# Substitutions in a minibinder directed at bacterial HPr

The target was a bacterial HPr family phosphocarrier protein: MPAPPKILTQSVTVTNEKGLHARTAAQIVAEVQRFPEAVLYVERDGYKVDGRSVLGLLTLSATQGTKLTLHISGKEAPALLAALTALFASGFLSAAPE

The starting design was an 87-residue helical minibinder: MSEEEEEELERRLNRELYELVLRYFEENDDVDNEDLFIFLLLRIYEILGSRRLYRRYIRRLRENLPEDSDFFEEAVEIVEEFIDEAD

Predicted complex (target, then binder):
């Protein structure tokens, strides 16, 4: 195994009708919180925001169809990447309140 | 304020705002994004306790915005009016 890359990147698309809003931003932050050894930045058109910041995520103004780039680092980056990829692919439909 | 203090303050803001969004989400899923954004900015002002720190935070936030963030400037204007009236 070569020296590990420090940052994983992945393109995702916002597919839900409302786009990023209060509920979906909170869903992203909740996933990041599951992986304390991972750091997420979300990029739109060269603007990066902290993936732990609901306010920052809201400022992206990502509507349906918007393409975003995930930048994930840390020991748990692969696990967080898998979780976020699934969340975006589902259109944020899998978040049922417990 | 030191860099370490600024980083700690940023983490506190992230945590407190996330907790507010969770609480608001569970009670009212239909909240308009602009209204929520105004509410969050007012809370940031309360947490920072300083008009200078608040405006510095807003400047940093603005520097990282996409150009089509229409509601941001409108929300900031509303909050500035609230802050000015409180003085």
């Amino acid at each position: 195994m070569p020296a590990p890359p420090k940052i994983l990147t992945q393109s995702v698309t916002v597919t839900n009708e409302k786009g990023l809003h209060a509920r979906t931003a909170a869903q992203i932050v909740a996933e990041v919180q599951r992986f304390p050894e991972a750091v997420l930045y979300v990029e739109r058109d060269g603007y990066k925001v902290d993936g732990r910041s609901v306010l920052g995520l809201l400022t992206l103004s990502a509507t349906q169809g918007t393409k975003l780039t995930l930048h994930i680092s840390g020991k748990e980056a692969p696990a967080l990447l898998a979780a976020l990829t699934a969340l975006f692919a589902s259109g944020f439909l899998s978040a049922a309140p417990e | 304020m030191s860099e370490e203090e600024e980083e700690e303050l940023e983490r506190r803001l992230n945590r407190e705002l996330y907790e507010l969004v969770l609480r608001y989400f569970e009670e009212n899923d239909d909240v308009d994004n602009e209204d929520l954004f105004i509410f969050l900015l007012l809370r940031i002002y309360e947490i920072l306790g300083s008009r200078r720190l608040y405006r510095r935070y807003i400047r940093r936030l603005r520097e990282n915005l996409p150009e089509d963030s229409d509601f941001f400037e409108e929300a900031v204007e509303i909050v500035e009016e609230f802050i000015d009236e409180a003085d």

The site on the target comprised helical residues A22–Q33 and V54–L60, neighbouring loops bearing H21, R52, S53 and S61, and strands bearing R44, Y47 and D50. All structures and outcomes described here were computed, and none was measured. Each step modified the parent sequence, meaning the best design up to that point.

## 1. D29S

The binder's loop residue D29 formed a salt bridge with target R23. With serine there, the design came out behind in the prediction. S29 had no lasting contact with the target, suggesting that a short, neutral side chain could not replace the charge pair.

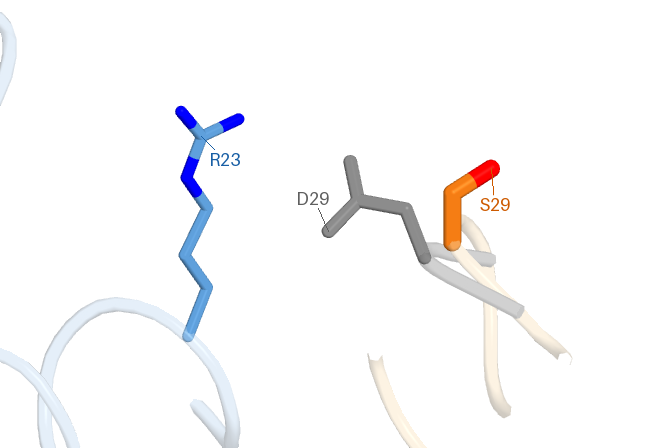
D29S beside target R23, with the old side chain in gray, the new in orange and target residues in blue. Dashes in these pictures mark polar contacts in a single prediction; the text follows the consensus of the predictions, so the two can differ.

## 2. F71E

F71, in the binder's fourth helix, only grazed target L58 and S61. Predicted binding was improved, and F71E entered the parent sequence. E71 made no persistent contact, but binder D68 gained a backbone hydrogen bond with target S61, while binder Y57 and L61 lost packing on target L55 and T59, respectively. Any benefit appeared indirect, and these contacts did not clearly explain it.

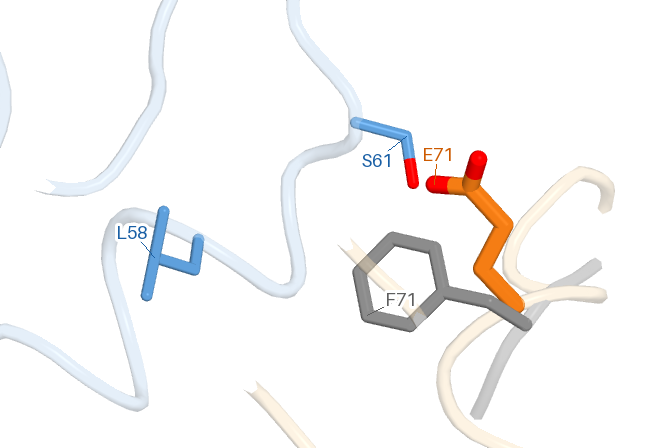
F71E with target L58 and S61.

## 3. Y18N + E71N

Y18, in the binder's first helix, lay against target A26, V29, Q33 and V54, whereas E71 made no regular contact. The pair was predicted to be severely damaging. No reliable binding pose emerged. Losing the broad aromatic surface was a plausible cause, although the two substitutions were not separated.

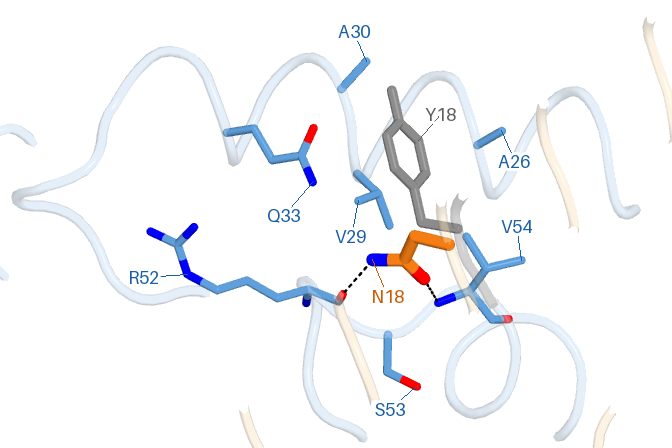
Y18N among target A26, V29, Q33 and V54.

## 4. L65D + P66W

In the loop after the binder's third helix, L65 rested on target T59, and P66 on target Y47 and L60. The variant fell far behind in the prediction and could not be placed with confidence. A charge at a packing position, or a bulky ring replacing a rigid proline, might each have disrupted the loop.

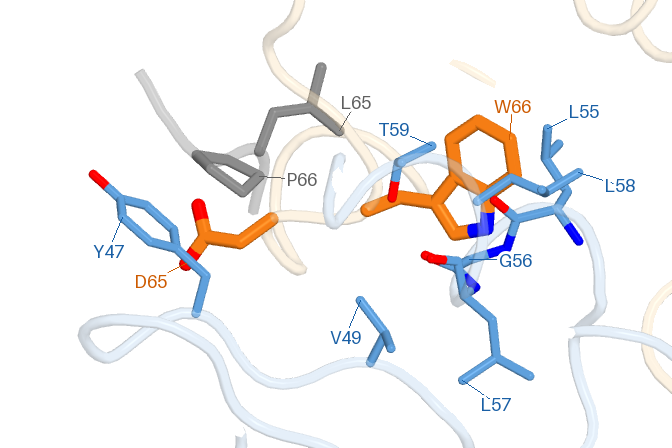
L65D + P66W laid onto the earlier design's pose, near target Y47 and T59.

## 5. F25L + E67P

Binder F25, in the first helix, brushed target A22, and loop residue E67 brushed target Y47. This design was superior by the score, and both substitutions were carried forward. L25 packed against target A22 and R23, and P67 against Y47. Binder V31 also reached target A22, although Y18 left target V54. Leucine may have fitted more closely, and proline may have stiffened the loop while meeting the aromatic ring, but neither could be credited alone.

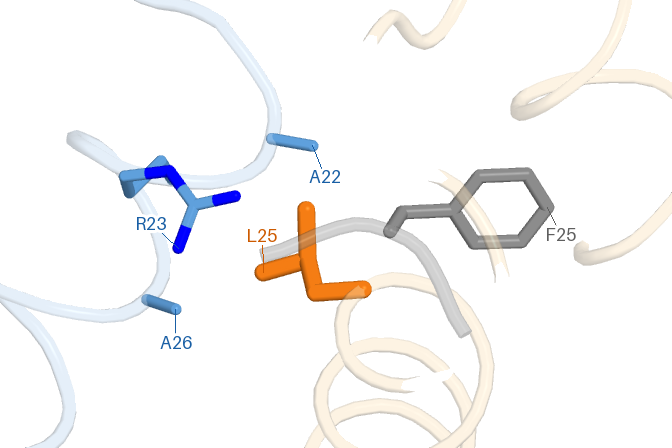
F25L with target A22, R23 and A26.

## 6. F72Q

F72, in the binder's fourth helix, covered target L55 and T59. Glutamine was predicted to weaken binding. Q72 donated or accepted hydrogen bonds at target S61 and the L58 backbone, but the ring's packing was gone, as was the bond from binder S69 to the target T59 backbone. The new polar contacts apparently did not repay the lost nonpolar cover.

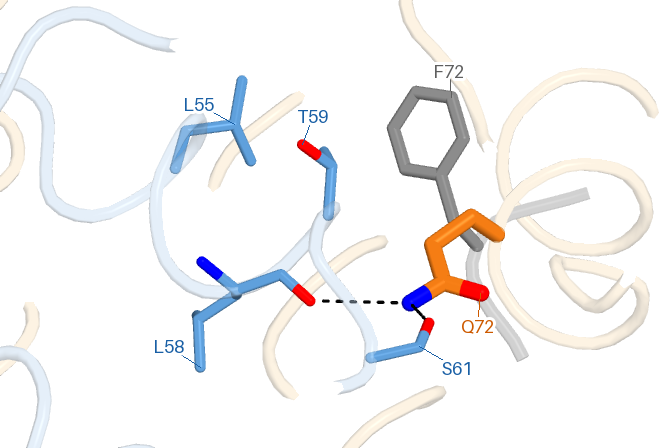
F72Q with target L55, L58, T59 and S61.

## 7. D30E + F72Q

The binder's loop residue D30 formed a salt bridge with target K18, while F72 lay over target L55 and T59. Predicted binding was reduced. E30 kept the charge but lost the bridge, and Q72 repeated its hydrogen bonds from step 6. Since F72Q was unfavourable by itself, the cost of the longer acid remained uncertain.

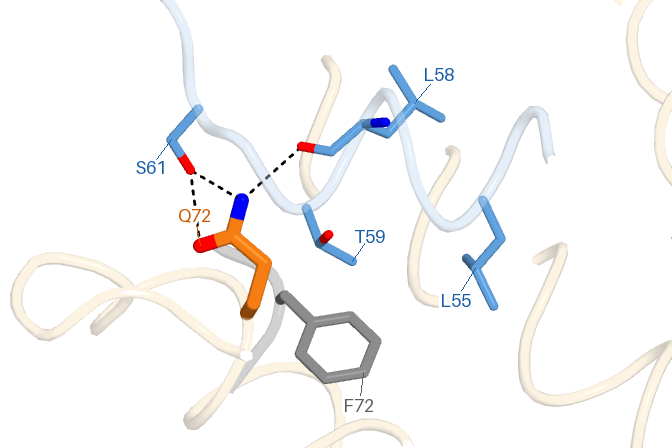
F72Q, from the D30E + F72Q variant, near target L55, L58, T59 and S61.

## 8. Y18N + F72Q

These substitutions replaced binder Y18, lying on target A26, V29, A30 and Q33, and binder F72, lying on target L55 and T59. The result was far inferior by the score. N18 hydrogen-bonded to the target backbone at R52 and V54 and packed on V54, while Q72 again bonded to target L58 and S61. Binder N14 lost its hold on target D50 and R52. The deficit exceeded that of F72Q alone, implicating Y18N, probably because asparagine could not span the tyrosine's patch.

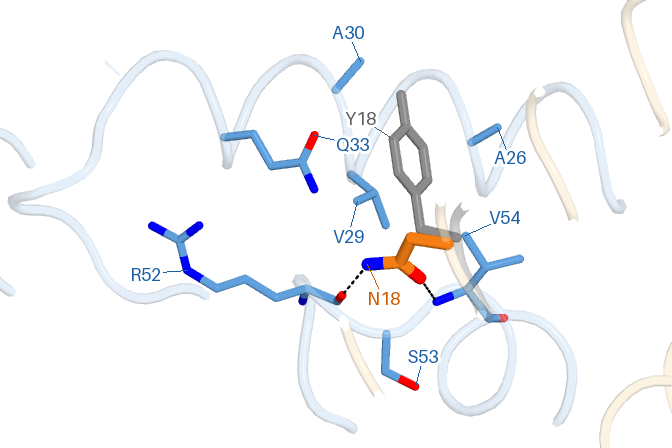
Y18N with target A26, V29, A30, Q33, R52 and V54.

## 9. N33R + D35S

In the binder's second helix, N33 made only glancing contact with target L20, H21 and A22, and D35 had no stable partner. Predicted binding was essentially unchanged, so the parent sequence was retained. R33 reached target S61 and the L58 backbone through hydrogen bonds, while S35 remained unengaged. Such peripheral bonds may have gained little over bonds to water.

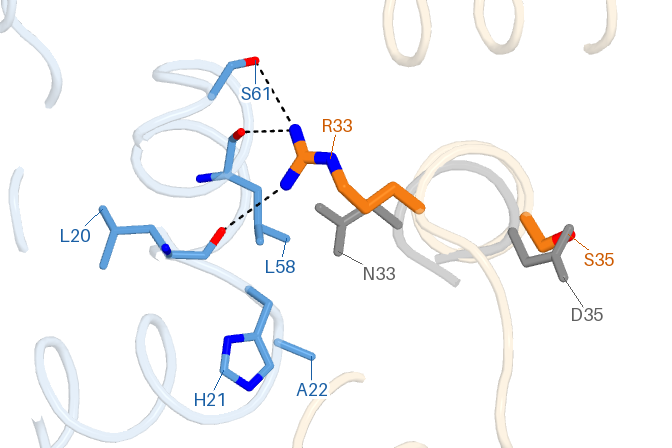
N33R + D35S with target L20, H21, A22, L58 and S61.

## 10. L25D + F37T

Binder L25 contacted target A22 and R23, and F37, in the second helix, sat against target L55, L58 and T59. The combination came out behind in the prediction. D25 formed a salt bridge with target R23 but left A22, and T37 scarcely reached target L55. The charge pair probably could not offset the lost hydrophobic packing.

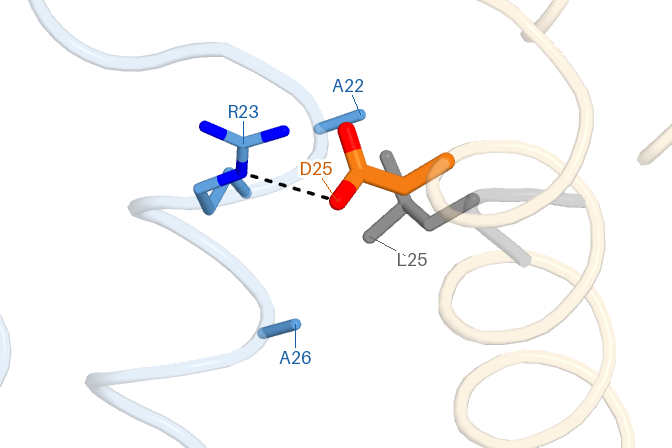
L25D with target A22, R23 and A26.

## 11. L17W + Y18D

In the binder's first helix, L17 touched target L55, and Y18 spanned target A26, V29, A30 and Q33. The substitutions were predicted to weaken binding drastically, leaving no trustworthy pose. Tryptophan may have crowded the interface, and aspartate would have placed a charge against a largely nonpolar patch. Either could have been responsible.

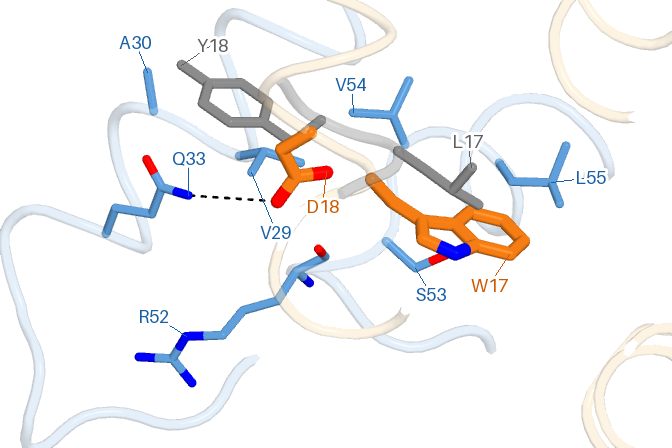
L17W + Y18D near target V29, A30, Q33, V54 and L55.

## 12. L61F + L65V

L61, in the binder's third helix, contacted target L55, and loop residue L65 contacted target T59. The pair was predicted to be advantageous and joined the parent sequence. F61 extended across target L55, G56 and T59, while V65 stayed on T59. Binder S69 added packing on target T59 and a hydrogen bond to S61, and Y18 regained target V54. Glycine's lack of a side chain plausibly left room for the ring, with the smaller valine accommodating it, though neither substitution was tested alone.

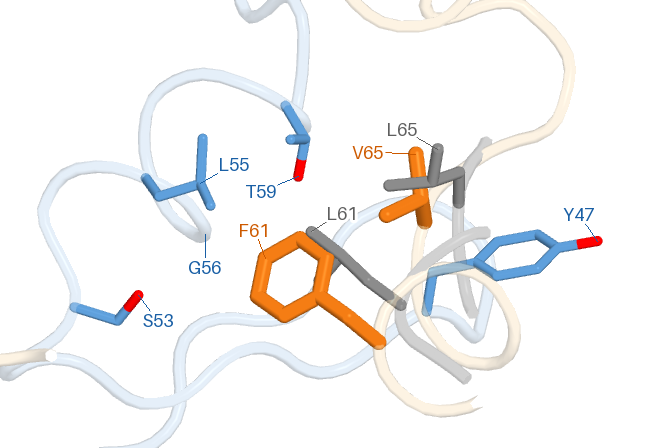
L61F + L65V with target L55, G56 and T59.

## 13. F72Q

In the new parent sequence, binder F72 still covered target L55 and T59. Its replacement was inferior by the score. Q72 retained only target T59, and the salt bridge between binder D68 and target R44 disappeared. Having F61 on the same patch apparently did not make the F72 ring redundant.

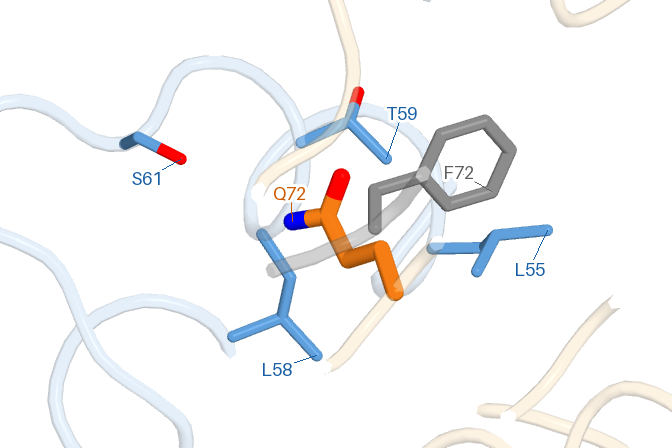
F72Q near target L55, L58, T59 and S61.

## 14. L17Y

Binder L17 rested against target L55. With tyrosine in its place, predicted binding was sharply reduced. Y17 still touched target L55, and binder E10 was no longer near the similarly charged target D50, so the contacts did not explain the decline. A larger, hydroxyl-bearing ring may simply have fitted poorly, which would agree with the L17W variant.

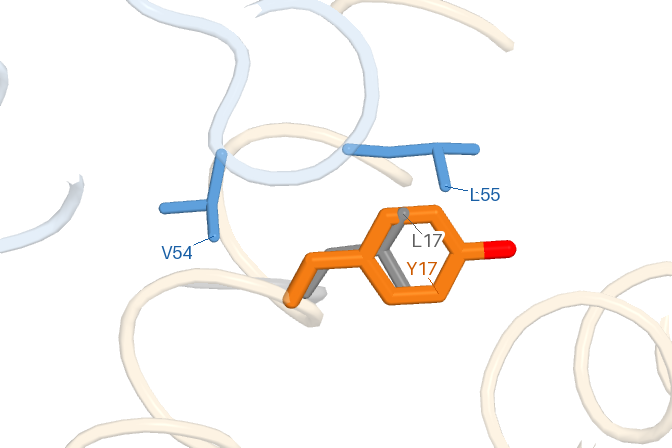
L17Y with target V54 and L55.

## 15. L36F + L40V

In the binder's second helix, L36 met target A22 and L58, and L40 met target L55. The pair was predicted to be damaging. F36 added target V54 and V40 kept L55, but binder L17, Y18 and V21 lost packing on target L55, V54 and A22, respectively. The altered side-chain volumes may have displaced the first helix.

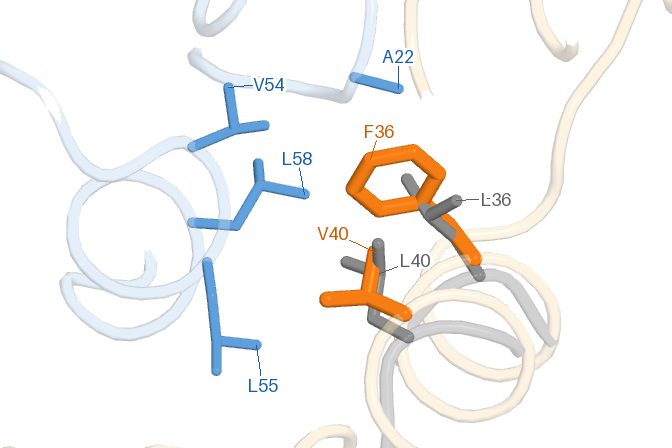
L36F + L40V with target A22, V54, L55 and L58.

## 16. P66A

The binder's P66 lay against target R44, Y47 and L60. Alanine was predicted to be tolerated, without an advantage, and proline was kept. A66 touched only target Y47, and binder S69 lost its hydrogen bond to target S61. These contacts seemed dispensable, so the outcome of step 4 more likely reflected tryptophan's bulk or L65D than the absence of proline.

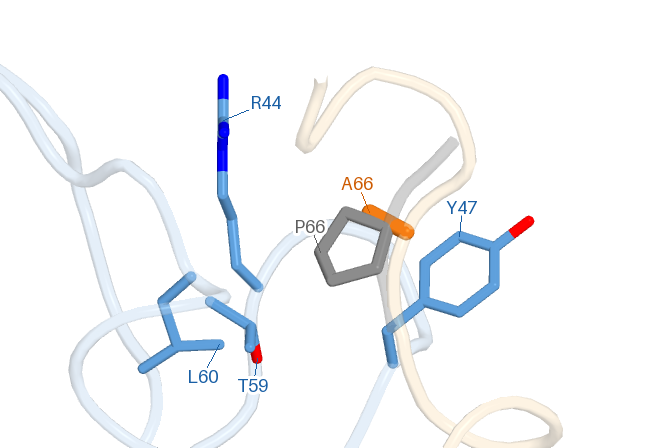
P66A with target R44, Y47, T59 and L60.

## 17. N14D + Y18N

N14, in the binder's first helix, hydrogen-bonded to target D50 and contacted R52 and S53, while binder Y18 covered target A26, V29, Q33 and V54. Predicted binding was reduced. D14 bonded to target S53 but brought a negative charge close to D50. N18 again bonded to the target backbone at R52 and V54, keeping only V54 of the tyrosine's patch. Repulsion and lost packing could both have contributed.

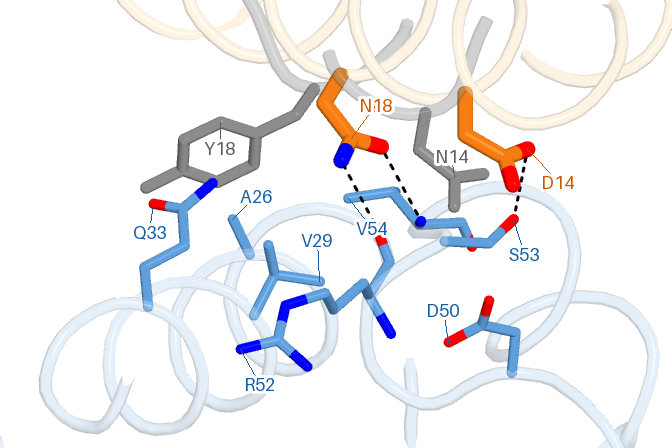
N14D + Y18N with target A26, V29, Q33, D50, R52, S53 and V54.

## 18. N33R + F72Q

Binder N33 lightly touched target H21, and F72 packed against target L55 and T59. The design came out behind in the prediction. R33 hydrogen-bonded to target S61 and the L58 backbone, while Q72 contacted only target T59. As F72Q alone had also lost ground, the arginine's bonds evidently did not compensate for the missing ring.

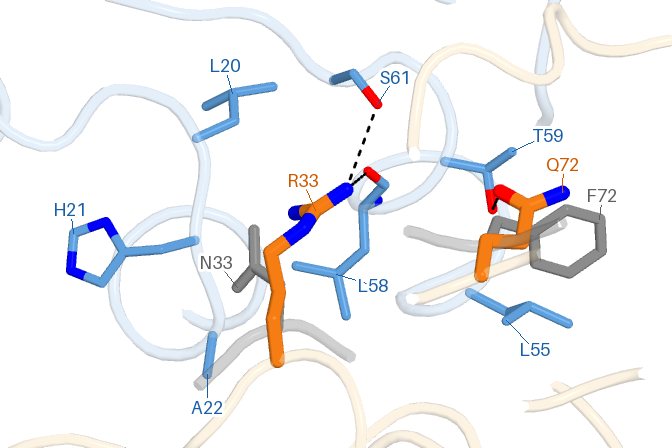
N33R + F72Q with target H21, L55, L58, T59 and S61.

## The resulting design and the preferences of the site

The best design, obtained in step 12, carried F25L, L61F, L65V, E67P and F71E. It came out far ahead of the starting design in the prediction, with a confidently modelled interface.

Its sequence was: MSEEEEEELERRLNRELYELVLRYLEENDDVDNEDLFIFLLLRIYEILGSRRLYRRYIRRFRENVPPDSDEFEEAVEIVEEFIDEAD

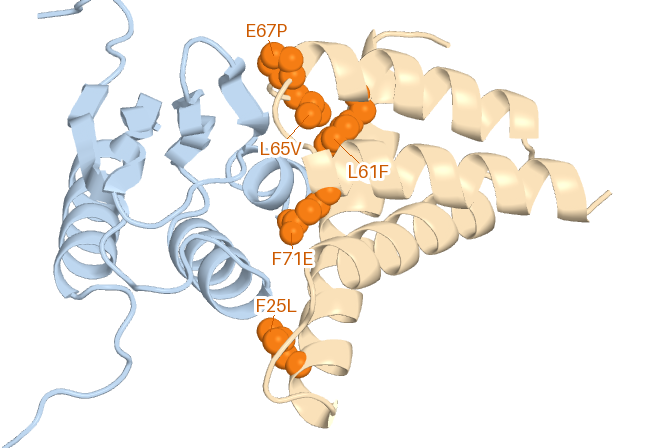
The final complex, with the target in pale blue, the binder in pale orange and side chains differing from the start as orange spheres.

The predictions favoured nonpolar cover of target L55, G56, L58 and T59, supplied by binder F37, F61 and F72 together with L17, L36, L40 and V65. On the adjacent target helix, they favoured the broad ring of binder Y18 over A26, V29 and Q33, and aliphatic side chains at binder positions 21, 25 and 31 around A22. Evidence from single substitutions supported phenylalanine at 72, leucine at 17 and glutamate rather than phenylalanine at 71, whereas the other packing preferences rested on paired changes or modelled contacts.

At the rim, the favoured binder kept neutral N14 beside target D50, D29 for target R23, D68 against target R44, and S69 bonding to target T59 and S61. Compact residues at binder positions 66 and 67 suited target Y47. The predictions argued against large rings at position 17 and, less directly, against extra bulk at 36 or 66 and charge at 14, 18 or 65. Most consistently, they disfavoured trading aromatic packing at 18, 37 or 72 for smaller polar side chains, even when new hydrogen bonds formed.